Researcher: The target is the TipAS antibiotic-recognition domain-containing protein: MNPDINTVKARFRDEASEIHLRAMKTFEYNTKKLDRQKDENVFQQLTARYADELKRELSQMAENLLAQYGGGTNKHLLYQDFAHQIAYYVSEWLLKVRSM

The starting minibinder is: SSESLEEAIRNLLKVMALLFEVYNRIFGGGDPDDDDDYDEEEREFLDGVLDILFFLVLQLISAA

Predicted starting complex, target first:
Amino acid sequence: MNPDINTVKARFRDEASEIHLRAMKTFEYNTKKLDRQKDENVFQQLTARYADELKRELSQMAENLLAQYGGGTNKHLLYQDFAHQIAYYVSEWLLKVRSM
Amino acid sequence: SSESLEEAIRNLLKVMALLFEVYNRIFGGGDPDDDDDYDEEEREFLDGVLDILFFLVLQLISAA
């Protein structure tokens, strides 16, 4: 039996939170030795690269969840909700990275 | 200010939500019998909106 749309949305949110946290920890680890006064261009290039990777990970999860959902008339709403959540999580990630 | 940047980004997210509503009014409702066709076009639209949004967020952060 296919899960209802609200269950799938909640699953996305839970998994996205974990992916978001892991992406933050990985970024912090990989950038901890940069001197931002000397290396700001490198920091910004890495920020853009990791934001893109975060988007790709969230998008892949969205595709996996959509494949599990039975479809029908609600599939469009689910796509749009996932896109909105991806925008939220990547934007929040960028804000947190900026304030490091 | 950090609060001003956060507000600008939240406004961009609201604009994105409005773009999705406009998309739904023009193209929405989808034909359930033709799932394969509309999924690719909608995915391309949503991915394009996300790419533009993140480009703008990065520009706002650089300017701050």

Modeller: All structures and binding outcomes here are computed predictions, not measurements.

Researcher: The first variant is R43->M/D51->T. Binder R43 forms a salt bridge with target E63 and rests on Y79, near the like charge of K75. Binder D51 pairs with target K55. What happens?

Modeller: Predicted binding is weaker, so the starting design remains the incumbent. M43 lies against target E63 and Y79, while T51 only grazes target K55. Losing both salt bridges probably outweighs any relief from repulsion.

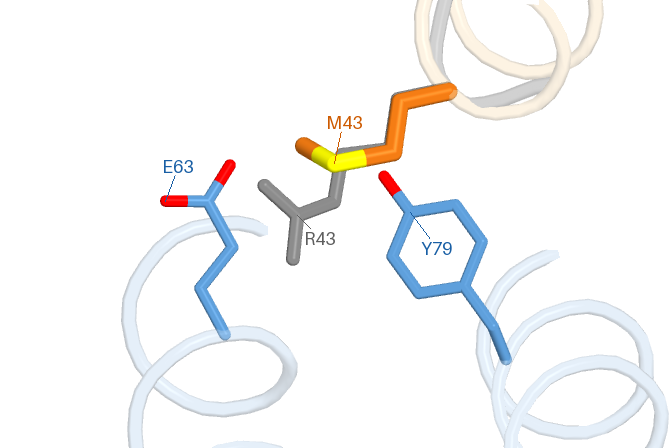
R43->M beside target E63 and Y79, with the old side chain gray, the new one orange and target residues blue. The close-ups each come from a single predicted structure, whose polar contacts are dashed; the description keeps to bonds found in a majority of the models.

Researcher: What about E6->I/E42->Y/D51->P/A64->V? Binder E6 touches target L95, E42 hydrogen-bonds to target H76 and Q80, D51 pairs with target K55, and A64 brushes target R98.

Modeller: This is predicted to impair binding severely, and no reliable bound arrangement emerges. Proline inside the second helix is a plausible cause, since it interrupts backbone hydrogen bonding, but its effect isn't isolated.

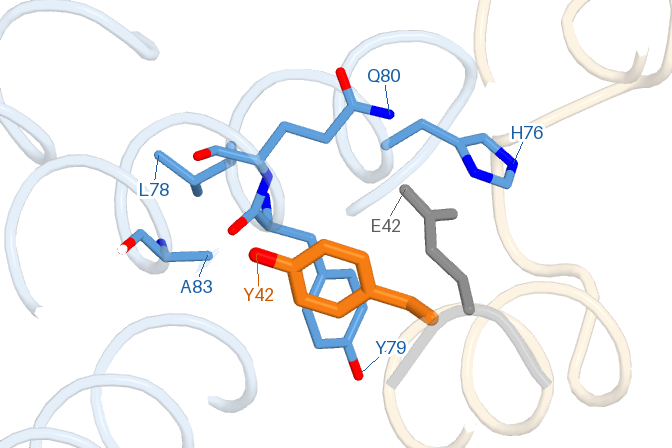
E42->Y, laid onto the incumbent's pose, near target H76, Y79 and Q80.

Researcher: Binder L13, in the first helix, sits against target A87 and Y88. How does L13->Y fare?

Modeller: It is predicted to destabilize the complex. Tyrosine keeps both contacts and adds a hydrogen bond to target S91, so the contacts don't explain the loss. The ring may be too bulky here.

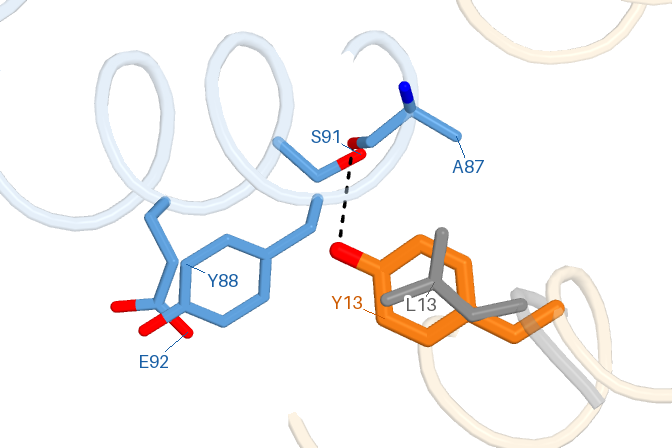
L13->Y beside target A87, Y88 and S91.

Researcher: And F20->L/L46->E? Binder F20 covers target A83 and H84, and L46 meets target Y79, Q80 and A83.

Modeller: Predicted binding weakens. L20 contacts target Q80 and E46 keeps target Y79, but neither covers target A83, and binder N24 loses its hydrogen bond. A smaller side chain and a new charge probably spoil a shared hydrophobic patch.

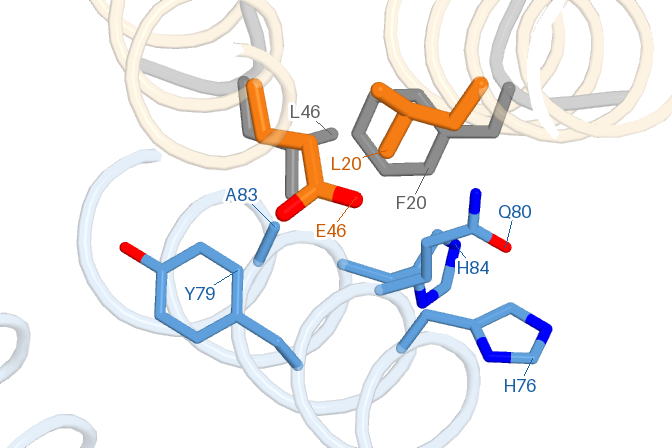
F20->L/L46->E with target Y79, Q80, A83 and H84.

Researcher: In M16->R/E42->Q, the methionine starts against target H84 and A87, and the glutamate bonds to target H76 and Q80. What follows?

Modeller: Predicted binding is far weaker, with no dependable placement of the binder. Burying a charged arginine where methionine fits could be costly, though the changes aren't separated.

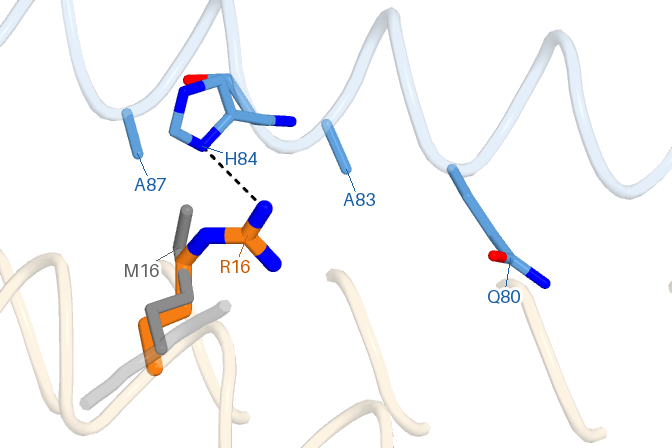
M16->R near target A83, H84 and A87.

Researcher: Binder D39, in the loop, only brushes target K75. What does D39->T do?

Modeller: Predicted binding is about the same, and the change isn't kept. Threonine makes no lasting contact, though binder Y38 now reaches target K75. This side chain seems to contribute little directly.

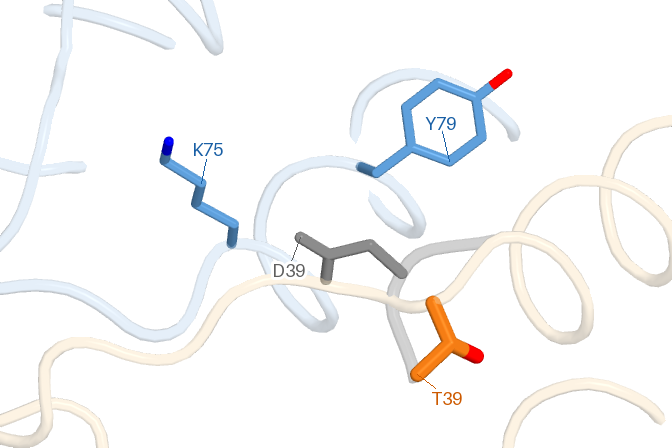
D39->T with target K75 and Y79.

Researcher: How about L13->S/Y38->H? The leucine rests on target A87 and Y88, and the loop tyrosine on target H76.

Modeller: The pair is predicted to impair binding. H38 still meets target H76, but S13 hardly reaches target A87 and S91, and binder E42, L46 and L50 shed contacts around target Q80 and A83. Serine is probably too small and polar, although the histidine may contribute.

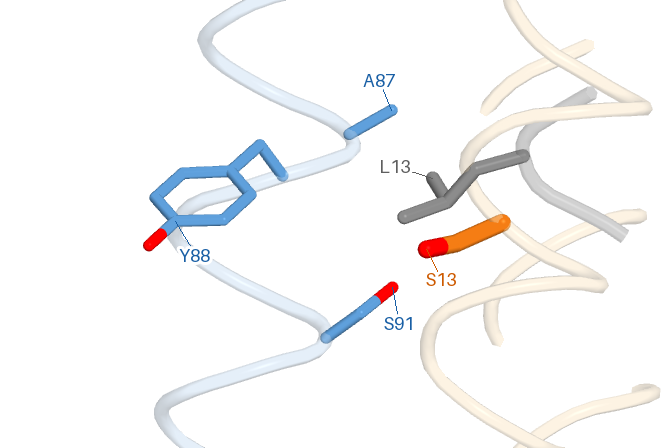
L13->S beside target A87, Y88 and S91.

Researcher: Take E42->T/S62->H. Binder E42 has those hydrogen bonds to target H76 and Q80, while S62 has no regular partner.

Modeller: Predicted binding is essentially unchanged, so the incumbent stays. T42 skims target H76, H62 skims target Q44, and binder Y38 gains contacts with target E63 and K75. The glutamate's bonds appear dispensable, or else are compensated.

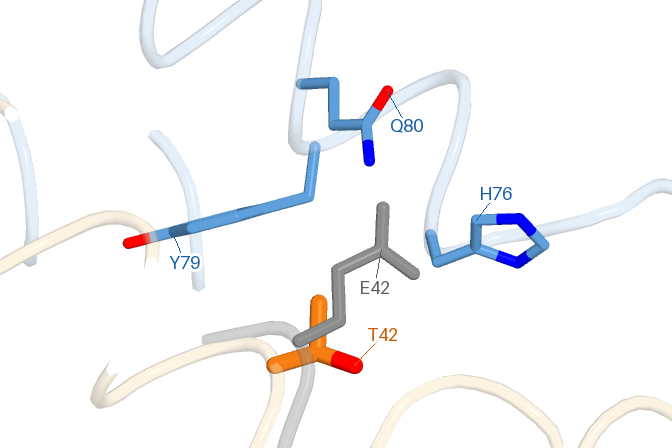
E42->T near target H76, Y79 and Q80.

Researcher: Early in the first helix, binder L5 lies against target L95 and R98. What comes of L5->Q?

Modeller: Weaker predicted binding. Glutamine hydrogen-bonds to target R98 but gives up the packing, which suggests that nonpolar contact is worth more here than a polar bond.

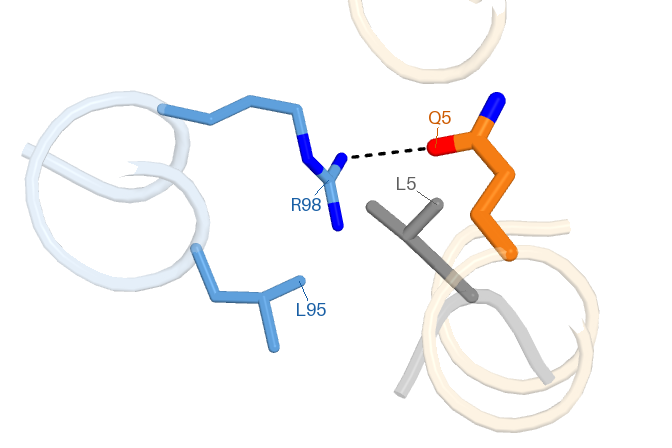
L5->Q beside target L95 and R98.

Researcher: And N24->L/F54->Y? Binder N24 hydrogen-bonds to target Q80, and F54 nestles among target K55, I86, A87 and V90.

Modeller: This is predicted to destabilize the complex greatly, leaving the binder's position uncertain. The added hydroxyl may be poorly tolerated in that largely nonpolar pocket, but the asparagine's bonding group is removed too.

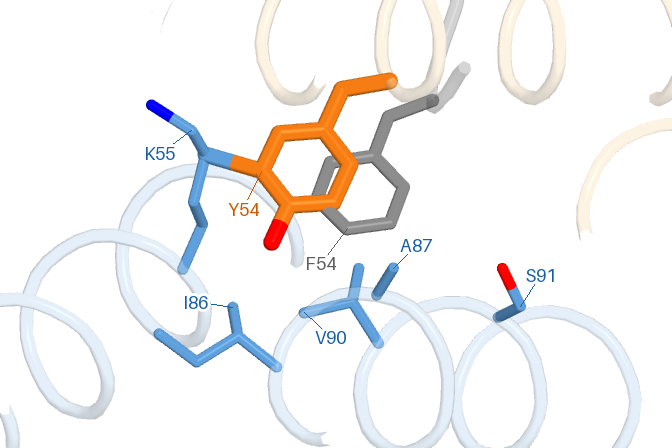
F54->Y among target K55, I86, A87 and V90.

Researcher: What about N24->I alone, at that same contact with target Q80?

Modeller: Predicted binding is weaker. Isoleucine scarcely reaches target Q80, and binder L50 loses touch with target A83. Position 24 probably needs a hydrogen-bonding group, which could explain part of the previous loss.

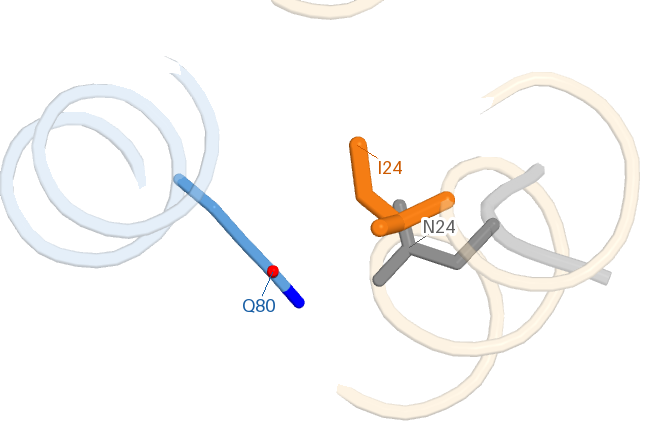
N24->I beside target Q80.

Researcher: Still on the starting design, consider G29->R/L46->M. The loop glycine has no steady partner, and the leucine meets target Y79, Q80 and A83.

Modeller: This is predicted to improve binding, and it becomes the incumbent. R29 lies against target H76, while M46 holds target Y79 and Q80. Binder D37 and Y38 reach target K75, and Y38 bonds to target E63, though binder E42 loses its bond to target Q80. Broader loop contact may explain the gain, but neither change can be credited alone.

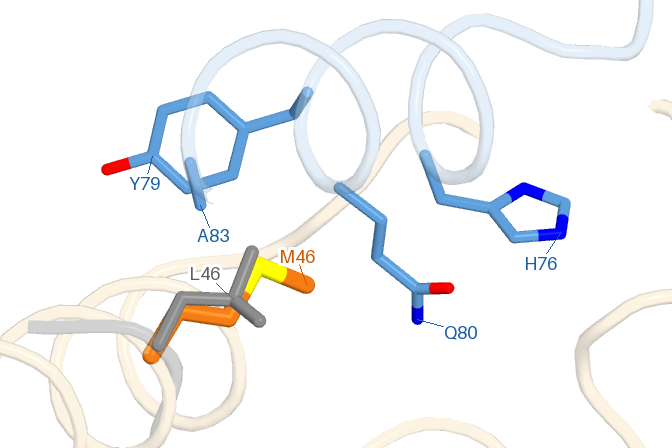
L46->M with target H76, Y79, Q80 and A83.

Researcher: In this incumbent, binder D39 has no persistent target contact. What does D39->N do?

Modeller: Predicted binding is stronger, and the change carries forward. Asparagine has no regular partner either, but binder P32 now meets target L77, and binder D36 forms a backbone hydrogen bond with target K75 as binder D37 lets go. The effect seems indirect, perhaps through loop shape. Charge removal alone is a doubtful explanation, since threonine makes little difference in the starting design.

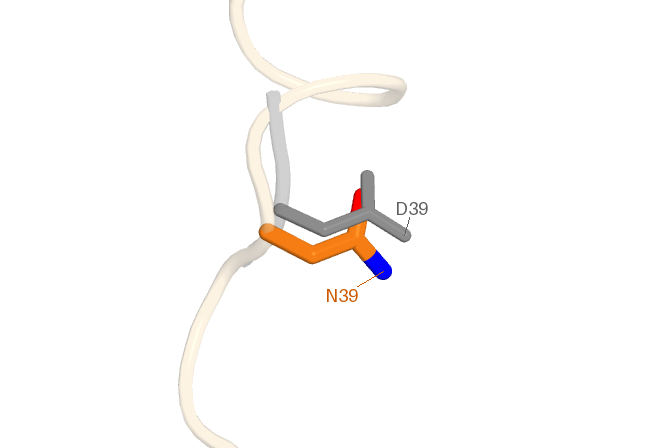
D39->N, with no target residue close enough to be drawn.

Researcher: Next is L5->W/M16->Y/F20->R/D34->T. Binder L5 touches target L95 and R98, M16 touches target H84 and A87, and F20 covers target Q80, A83 and H84. Binder D34 shares a backbone hydrogen bond with target N74.

Modeller: Predicted binding is much weaker, and the new contacts can't be assigned reliably. Larger rings and a charge probably disrupt the first helix's nonpolar face, with no single culprit identifiable.

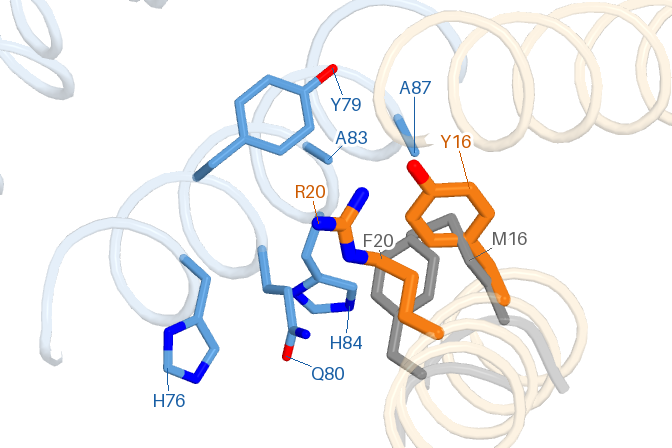
M16->Y/F20->R near target Q80, A83, H84 and A87.

Researcher: What about E6->D/M16->Q/E42->Q/D47->Q? Binder E6 rests on target L95 and M16 on target H84 and A87. Binder E42 and D47 hydrogen-bond to target H76 and Y79, respectively.

Modeller: Together they are predicted to impair binding sharply. D6 and Q42 barely reach their partners, while Q47 keeps its bond. Q16 bonds to target H84 and the A83 backbone but leaves A87, and binder Y23 and N24 lose target H76. As with arginine, polarity at position 16 may be costly, though neither variant isolates it.

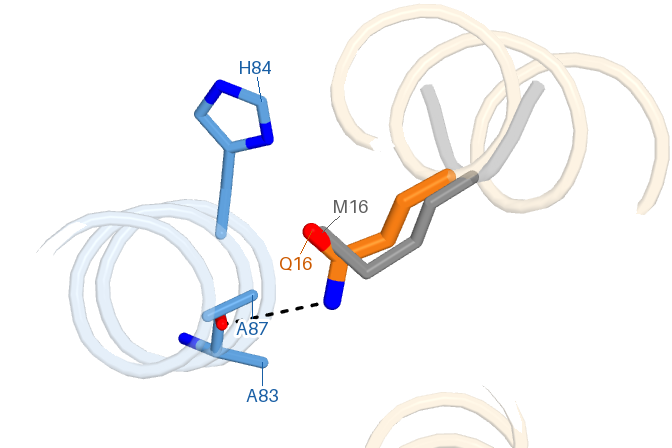
M16->Q beside target A83, H84 and A87.

Researcher: Then L13->I/D37->T/Y38->F/I61->W? Binder L13 touches target A87, and D37 grazes target K75 and H76. Binder Y38 bonds to target E63 and lies against L66, K75 and H76, while binder I61 meets target L94 and R98.

Modeller: Predicted binding hardly moves, so none is kept. I13 retains target A87, and T37 still grazes target K75. F38 trades its hydrogen bond for contact with target Y79. W61 adds target Q44 and T47, plus hydrogen bonds to L94 and R98. Losses elsewhere, at target H76 and N74, may cancel these gains.

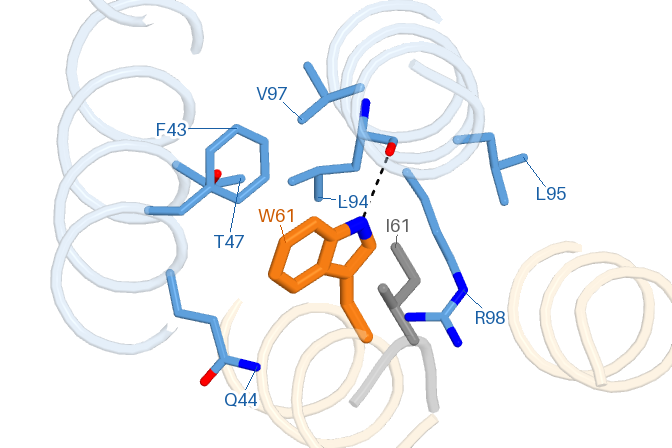
I61->W among target Q44, T47, L94 and R98.

Researcher: And E6->R/R43->K/L53->F/L58->W? Binder E6 touches target L95, and R43 pairs with target E63 while resting on Y79. Binder L53 meets target A87, and L58 meets target A48 and L94.

Modeller: This variant is predicted to stabilize the complex and becomes the incumbent. R6 keeps target L95 and adds a salt bridge to target E92. K43 preserves its predecessor's salt bridge, F53 stays on target A87, and W58 covers target T47 and A48. Binder M16 and F20 lose target H84, while binder L13 gains a backbone bond to it. Better charge matching and broader aromatic surfaces may both help, but their shares are unknown.

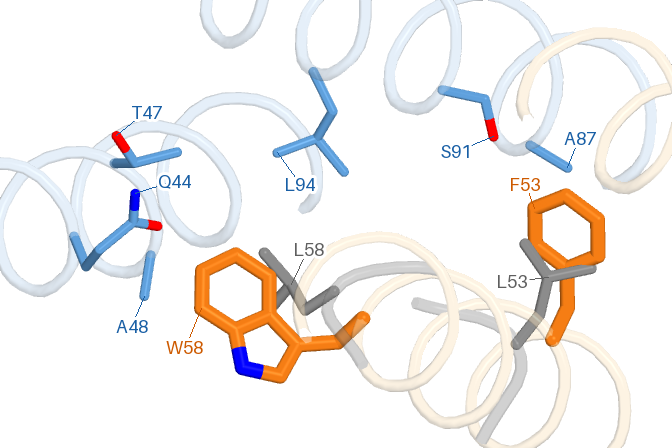
L53->F/L58->W near target T47, A48, A87 and L94.

Researcher: Which design comes out best overall?

Modeller: That one, with far stronger predicted binding than the start. It carries E6->R/G29->R/D39->N/R43->K/L46->M/L53->F/L58->W.

Its sequence is: SSESLREAIRNLLKVMALLFEVYNRIFGRGDPDDDDDYNEEEKEFMDGVLDIFFFLVWQLISAA

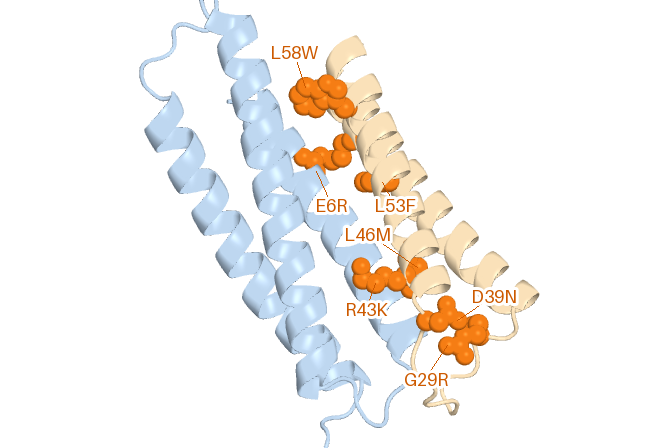
The whole final complex, with the target pale blue, the binder pale orange and side chains that differ from the start as orange spheres.

Researcher: What does this target want from a binder?

Modeller: The predictions favor a nonpolar face spanning both helices. Binder L5 and I9 cover target L95. Binder L13, M16, F20, M46, L50, F53 and F54 line the target helix from Y79 to V90, while binder W58 and I61 extend the face to target T47, A48 and L94. Single changes support leucine at binder positions 5 and 13; the evidence for the others comes from contacts or combined changes.

Around that face, the predictions favor matched polar partners: binder R6, K43 and D51 opposite target E92, E63 and K55, respectively, and a hydrogen-bonding side chain at binder 24 for target Q80. They also favor a loop lying along target G72 to L77, with binder R29 and an aromatic residue at 38 making contact and N39 apparently helping indirectly.

They argue against polar or charged replacements in the nonpolar face, tyrosine at binder 13, a nonpolar residue at 24 and, less certainly, proline within a helix. An extra hydrogen bond alone is no assurance of stronger predicted binding.